Student: The target is a t-SNARE coiled-coil homology domain-containing protein from Phaseolus angularis. Its site is a long helical stretch of methionines and other hydrophobic residues, interspersed with charged and polar ones.

The target sequence is: MKIVYVNGAWQHNLDDDEEEDQPHPHQNPLQPPPPLSNANMINQMWEGVQDLRHRMQGMEQMQVRVQRIEDNLANLSLDMNRQFANLNQNVNSILHHLDD

The starting design, an 85-residue minibinder, is: SAEIERLKKELKEHPNSPNAPLTALKLQLAIEREALQKWIKSVKSAAQKLLSMYENLRAAGDNSPQFANLIAILKDILAKADAAQ

In silico complex, binder last:
């Protein structure tokens, strides 16, 4: 069982079938880190890069959500402006008839 | 943030205002934008740490060619994060 920190929250997770989304599993899952060596540093860097690739996918999905919300806000603002313009025309028409 | 708290207060105090739907969308947008910027900062920080690890290896005399692909990916990630900011 692994506990990971994701997106500001801790998760208990026996997720996946040994790998998150990539094929290079950890060689030594719960051992103290060995002295630095080229192989260990390459593995750490590779795993970090793969994690960043996955986080970039999440970021891209969030950008799509933000764009959708921005579009919804723009559409609501336009609709409210049209309703205000219609109301203003109606008020002006009423005032014009009262002057008659 | 202060904007998020202001919008939450506005919705709580004026739930039936004709402006409540607009305020709710502004709140949702503010929350999502804040989360996106935090995500971008986190990705940039992690990528910069990995590049520093490589620079330390290179300064110590290790210039293994296996790093070339990883560095290219990290630089691409940083460029995309900068563009998203």
């Amino acid at each position: 069982m692994k506990i990971v920190y994701v997106n500001g929250a801790w998760q208990h997770n026996l997720d996946d079938d040994e790998e998150e989304d990539q094929p290079h599993p950890h060689q030594n899952p719960l051992q103290p880190p060995p002295p630095l060596s080229n192989a260990n540093m390459i593995n750490q860097m590779w795993e970090g890069v793969q994690d960043l690739r996955h986080r970039m996918q999440g970021m891209e999905q969030m950008q799509v959500r933000v764009q959708r919300i921005e579009d919804n806000l723009a559409n609501l603002s336009l609709d409210m402006n049209r309703q205000f313009a219609n109301l203003n025309q109606n008020v002006n028409s009423i005032l014009h008839h009262l002057d008659d | 943030s202060a904007e998020i708290e202001r919008l939450k207060k506005e919705l709580k105090e004026h739930p039936n205002s004709p402006n409540a739907p607009l305020t709710a969308l502004k709140l949702q947008l503010a929350i999502e934008r804040e989360a996106l910027q935090k995500w971008i900062k986190s990705v940039k920080s992690a990528a910069q740490k990995l590049l520093s690890m490589y620079e330390n290896l290179r300064a110590a005399g290790d210039n293994s060619p296996q790093f070339a692909n990883l560095i290219a990916i990290l630089k691409d990630i940083l460029a995309k994060a900068d563009a998203a900011q």

Tutor: The structures are computed rather than measured, as is every verdict on whether binding rises, falls or holds. Substitutions are in the binder, and each variant is compared with the parent sequence, the best design so far.

Student: Does the Q28V variant bind more tightly than the starting design?

Tutor: No, predicted binding is essentially unchanged. Gln28, on helix 2, rests against target Ile69, which the shorter valine hardly reaches. That contact seems to matter little, and Gln28 stays.

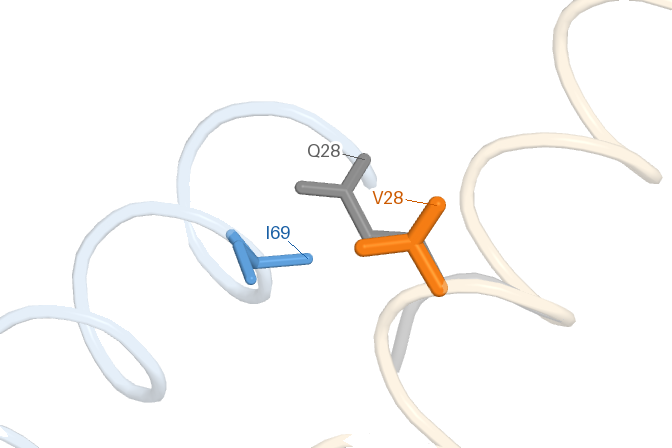
Q28V beside target Ile69, with the old side chain gray, the new one orange and target residues blue. The close-ups each come from a single predicted structure, whose polar contacts are dashed; a bond that most other predictions lack is treated as absent in the text.

Student: Where does the variant with L36K and N69E stand relative to the parent sequence?

Tutor: Far ahead in the predictions, and both substitutions carry forward. Lys36 keeps leucine's contacts with target Met62 and Gln63 and adds a hydrogen bond to Gln63. On helix 3, Asn69 has no stable partner, whereas Glu69 lies against target Trp46. Both new residues offer a carbon stem for packing and a charged tip, which may suit partly exposed positions, but neither can be credited separately.

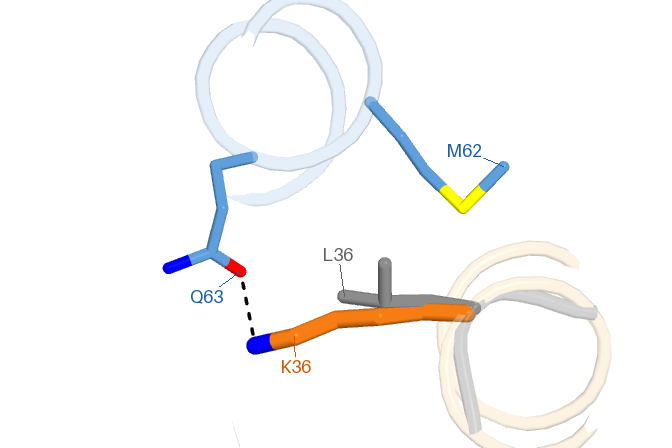
L36K with target Met62 and Gln63.

Student: Does L70A reduce how well the binder holds the target?

Tutor: No, the modelled hold becomes firmer, and Ala70 joins the parent sequence. Leu70, on helix 3, touches target Met45, Trp46 and Val49, while alanine keeps only Trp46. However, binder Tyr54 gains a hydrogen bond to the Trp46 backbone and a contact with Val49, and binder Leu57 meets Met45 as binder Phe67 leaves it. The smaller residue may let helix 2 settle more closely against the target.

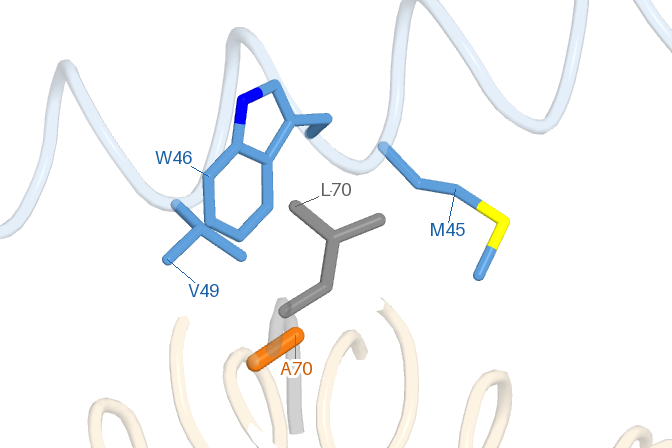
L70A with target Met45, Trp46 and Val49.

Student: Could L50V cost the binder some of its grip?

Tutor: No, the predicted grip stays as before. Leu50, on helix 2, contacts target Trp10, Met45, Gly48 and Val49, whereas valine only grazes Met45 and Val49. Elsewhere, binder Val43 gains target Met56 and binder Ile40 loses target Met59. The interface apparently absorbs the reduced packing, and Leu50 remains.

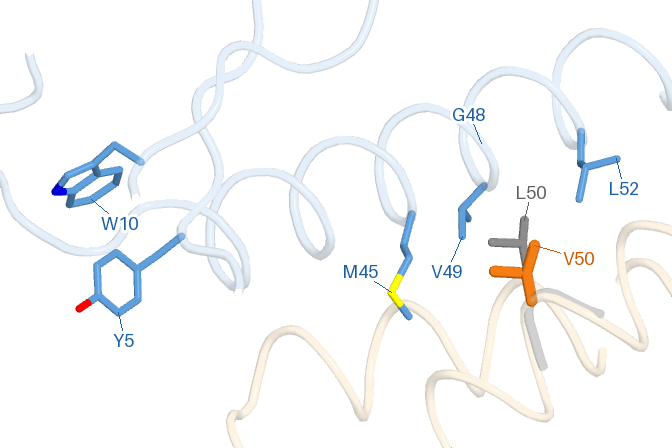
L50V with target residues including Trp10, Met45, Gly48 and Val49.

Student: Might the variant with K26E and A81M bind more poorly?

Tutor: No, similar binding is expected, so neither is kept. Binder position 26 touches target Leu73 with either charge, probably through its carbon stem. Met81, on helix 3, nestles against target Met56 and Met59, which alanine scarcely reaches. Binder Lys36, Trp39 and Val43 lose packing against target Gln63, Gly58 and Arg55, respectively, so gains and losses may cancel.

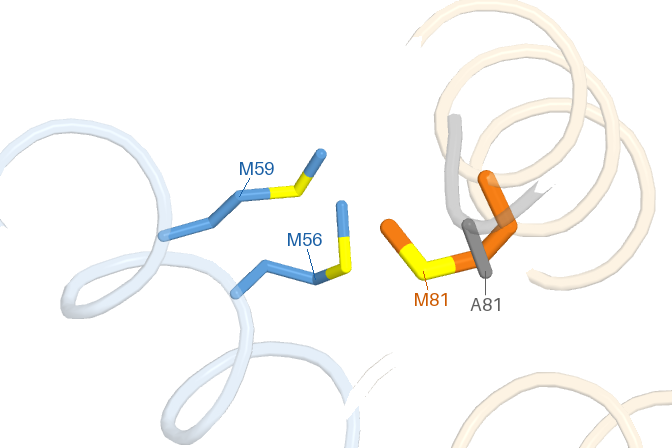
A81M with target Met56 and Met59.

Student: Does binding rise after W39E?

Tutor: Yes, computed binding rises, and Glu39 carries forward. Trp39, on helix 2, spreads over target Arg55, Gly58, Met59 and Met62 and hydrogen-bonds to the Arg55 backbone. Glutamate keeps the Met62 contact and forms a salt bridge with Arg55. Pairing that positive charge appears to be worth more than covering the area with a large ring.

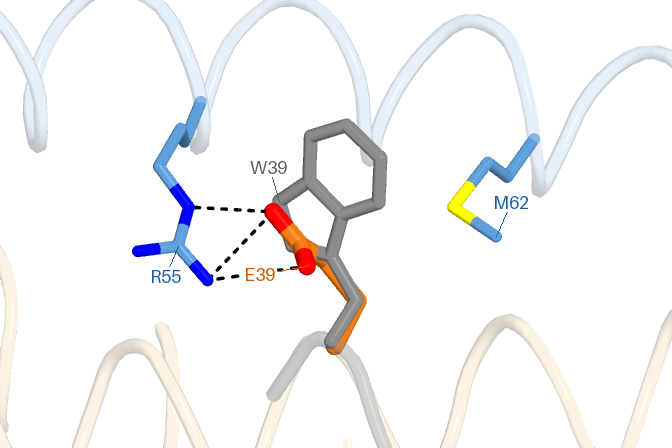
W39E with target Arg55 and Met62.

Student: Does the Q66T variant bind more tightly than this parent sequence?

Tutor: No, modelled binding is about the same, and Gln66 stays. Either residue at this helix 3 position only brushes target Trp46, so there is probably little to gain or lose.

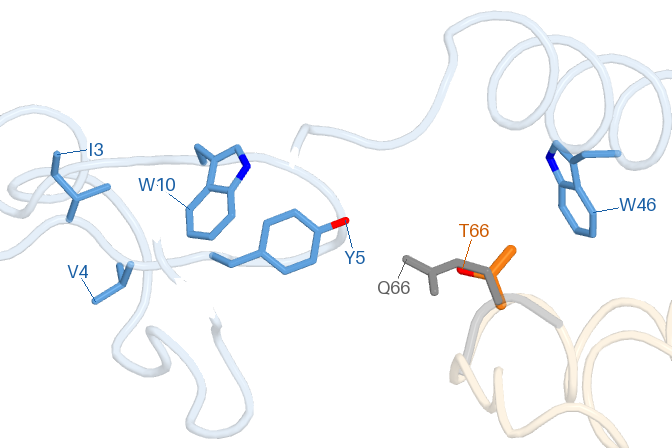
Q66T with target residues including Tyr5, Trp10 and Trp46.

Student: Where does the variant combining R33K and F67N stand?

Tutor: Level with the parent sequence in predicted binding, and neither is adopted. Lys33, on helix 2, preserves arginine's salt bridge to target Glu70 and adds contact with target Val66, suggesting that either positive residue serves. Asn67 largely gives up phenylalanine's packing against target Ile42, while binder Leu50 picks up target Trp10.

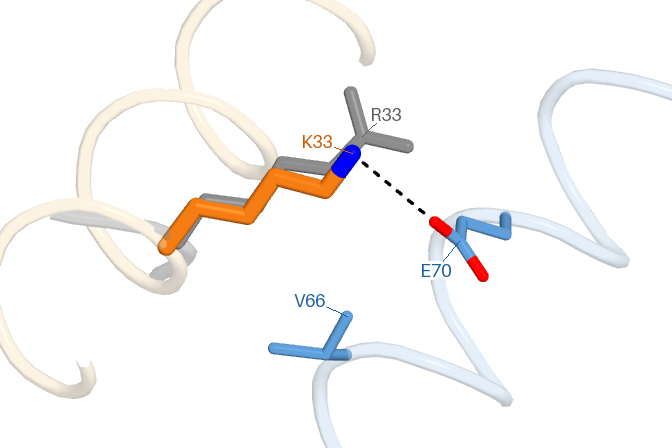
R33K with target Val66 and Glu70.

Student: Does L50F weaken the binder's hold?

Tutor: No, the computed hold is unaffected, so Leu50 stays. Phenylalanine keeps target Met45, Gly48 and Val49 and also reaches Leu52. Binder Ser64 gains a hydrogen bond to target Trp10, and binder Phe67 meets target Tyr5. These additions bring no clear benefit. Taken with the valine result, this suggests that position 50 accepts hydrophobic residues of several sizes.

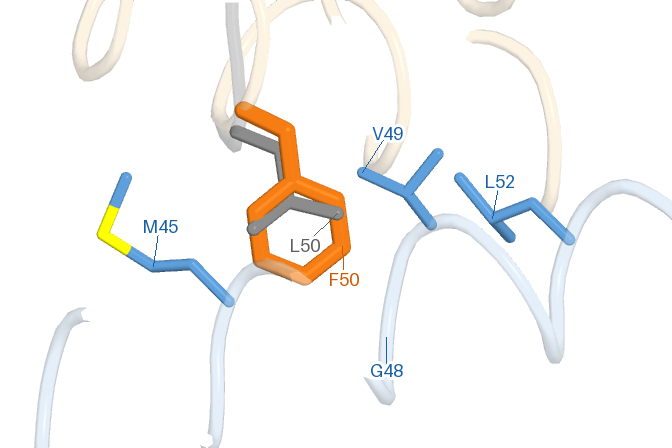
L50F with target Met45, Gly48, Val49 and Leu52.

Student: Could L25K loosen the grip?

Tutor: No, the grip is predicted to stay as it is. Leu25, on helix 2, lies against target Asn72, Leu73 and Leu76. Lysine keeps the first two and trades Leu76 for Ile69, its long stem plausibly standing in for leucine. The parent sequence keeps Leu25.

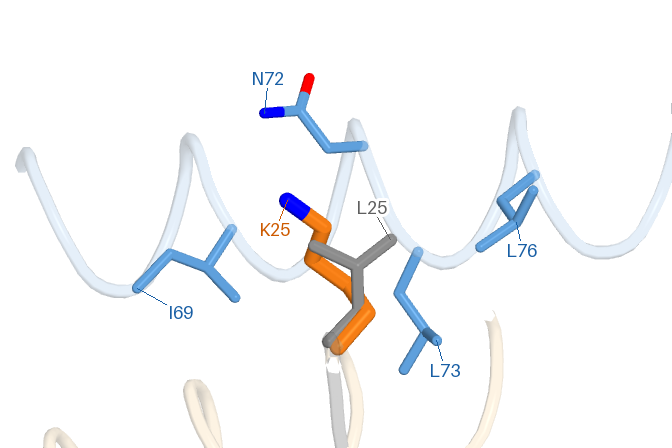
L25K with target Ile69, Asn72, Leu73 and Leu76.

Student: Might F67N on its own give poorer binding?

Tutor: No, binding is expected to be similar, and Phe67 remains. Asparagine again barely reaches target Ile42, where the ring sits. With or without R33K, that hydrophobic contact looks dispensable.

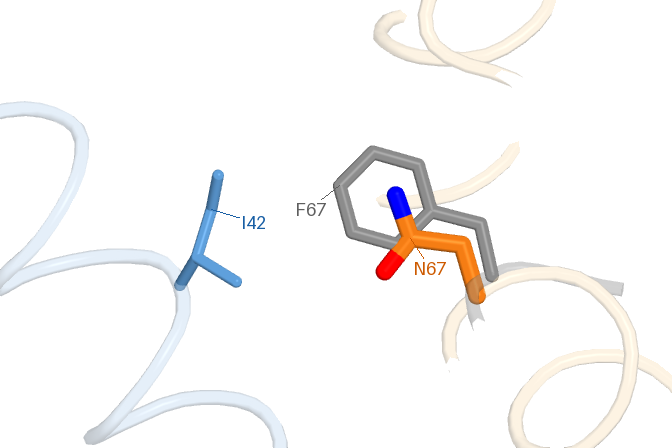
F67N with target Ile42.

Student: Does binding go up after A35V?

Tutor: No, it stays flat in the predictions. Ala35, on helix 2, only skims target Met62, and valine makes fuller contact. The added hydrophobic surface may be too small to matter, and valine is not kept.

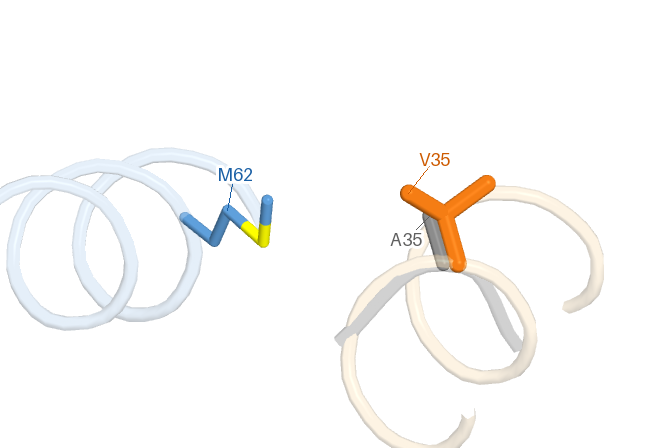
A35V with target Met62.

Student: Does the variant with K26Q and V43A bind more tightly?

Tutor: No, computed binding is essentially unchanged, and the parent sequence stands. Gln26 touches target Leu73 just as lysine does. Val43, on helix 2, fits against target Leu52, Arg55 and Met56, while alanine makes only glancing contact with Leu52, Arg55 and Met59. The contacts do not explain why this loss is tolerated.

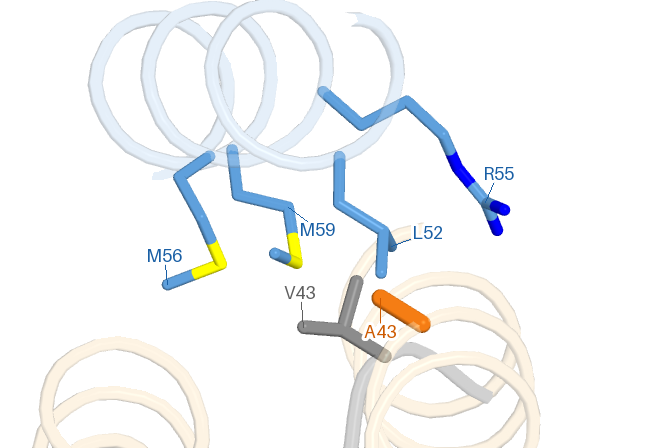
V43A with target Leu52, Arg55, Met56 and Met59.

Student: Where does the A47M variant stand against the parent sequence?

Tutor: Behind it in predicted binding, so Ala47 stays. Both residues at this helix 2 position barely reach target Leu52. With methionine, binder Tyr54 loses target Val49 while binder Leu57 gains target Met41. The extra bulk may disturb nearby packing without adding a useful contact of its own.

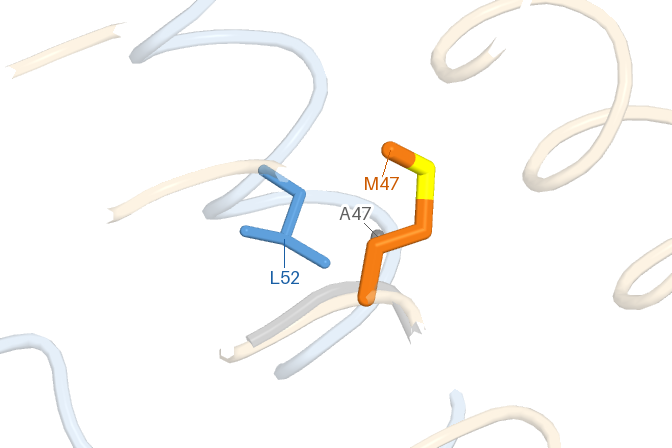
A47M with target Leu52.

Student: Does A35L reduce the hold on the target?

Tutor: No, the modelled hold is unaffected, and Ala35 remains. Leucine, like alanine, only grazes target Met62. As with valine, a larger hydrophobic residue seems to offer nothing here.

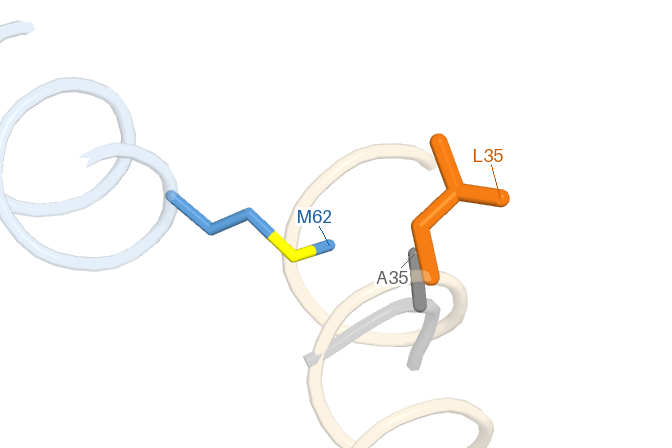
A35L with target Met62.

Student: Could A46I cost some grip?

Tutor: No, the predicted grip stays as before, and Ala46 is retained. Alanine at this helix 2 position already meets target Leu52, and isoleucine keeps that partner without gaining another. There appears to be room for the bulk but no reward.

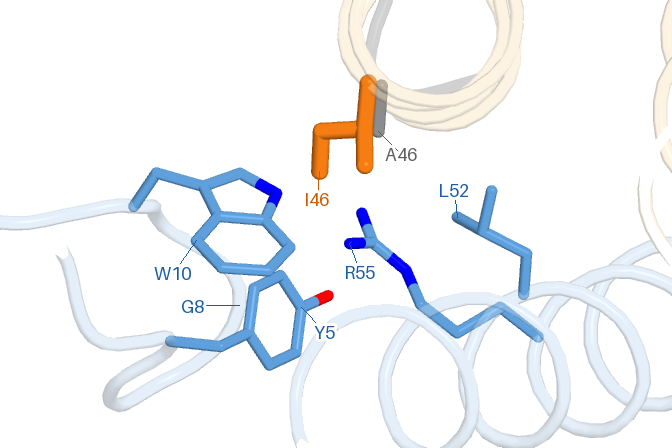
A46I with target residues including Trp10, Leu52 and Arg55.

Student: Which design is best overall?

Tutor: The one carrying L36K, W39E, N69E and L70A. It is predicted to bind far better than the start, with a confidently modelled interface.

Its sequence is: SAEIERLKKELKEHPNSPNAPLTALKLQLAIEREAKQKEIKSVKSAAQKLLSMYENLRAAGDNSPQFAEAIAILKDILAKADAAQ

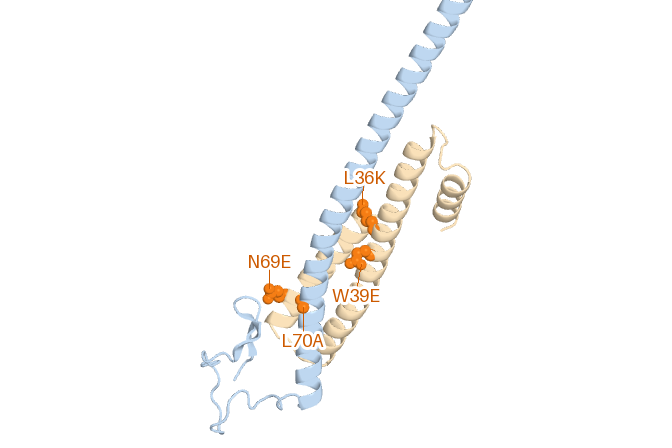
The final complex, with the target pale blue, the binder pale orange and side chains that differ from the start as orange spheres.

Student: What does this target want from a binder?

Tutor: The predictions favor a long hydrophobic face across two helices, with matched polar partners alongside. Binder Leu22, Leu25 and Leu29 cover the target from Ile69 to Leu76. Binder Ile40, Val43 and Ile77 meet the patch of target Leu52, Met56 and Met59, while binder Leu50, Tyr54, Leu57, Ile73 and Leu74 surround target Met45, Trp46 and Val49.

For polar partners, they favor glutamate over tryptophan at binder position 39, facing target Arg55, and binder Lys36 and Glu69 together, facing target Gln63 and Trp46. The best design also retains salt bridges from binder Glu32 to target Arg65 and from binder Arg33 to target Glu70.

Alanine is favored at binder positions 47 and 70, where methionine and leucine, respectively, are best avoided, possibly because they hinder the packing of binder Tyr54. Extra hydrophobic bulk at binder positions 35, 46 and 50 is tolerated but brings no predicted gain.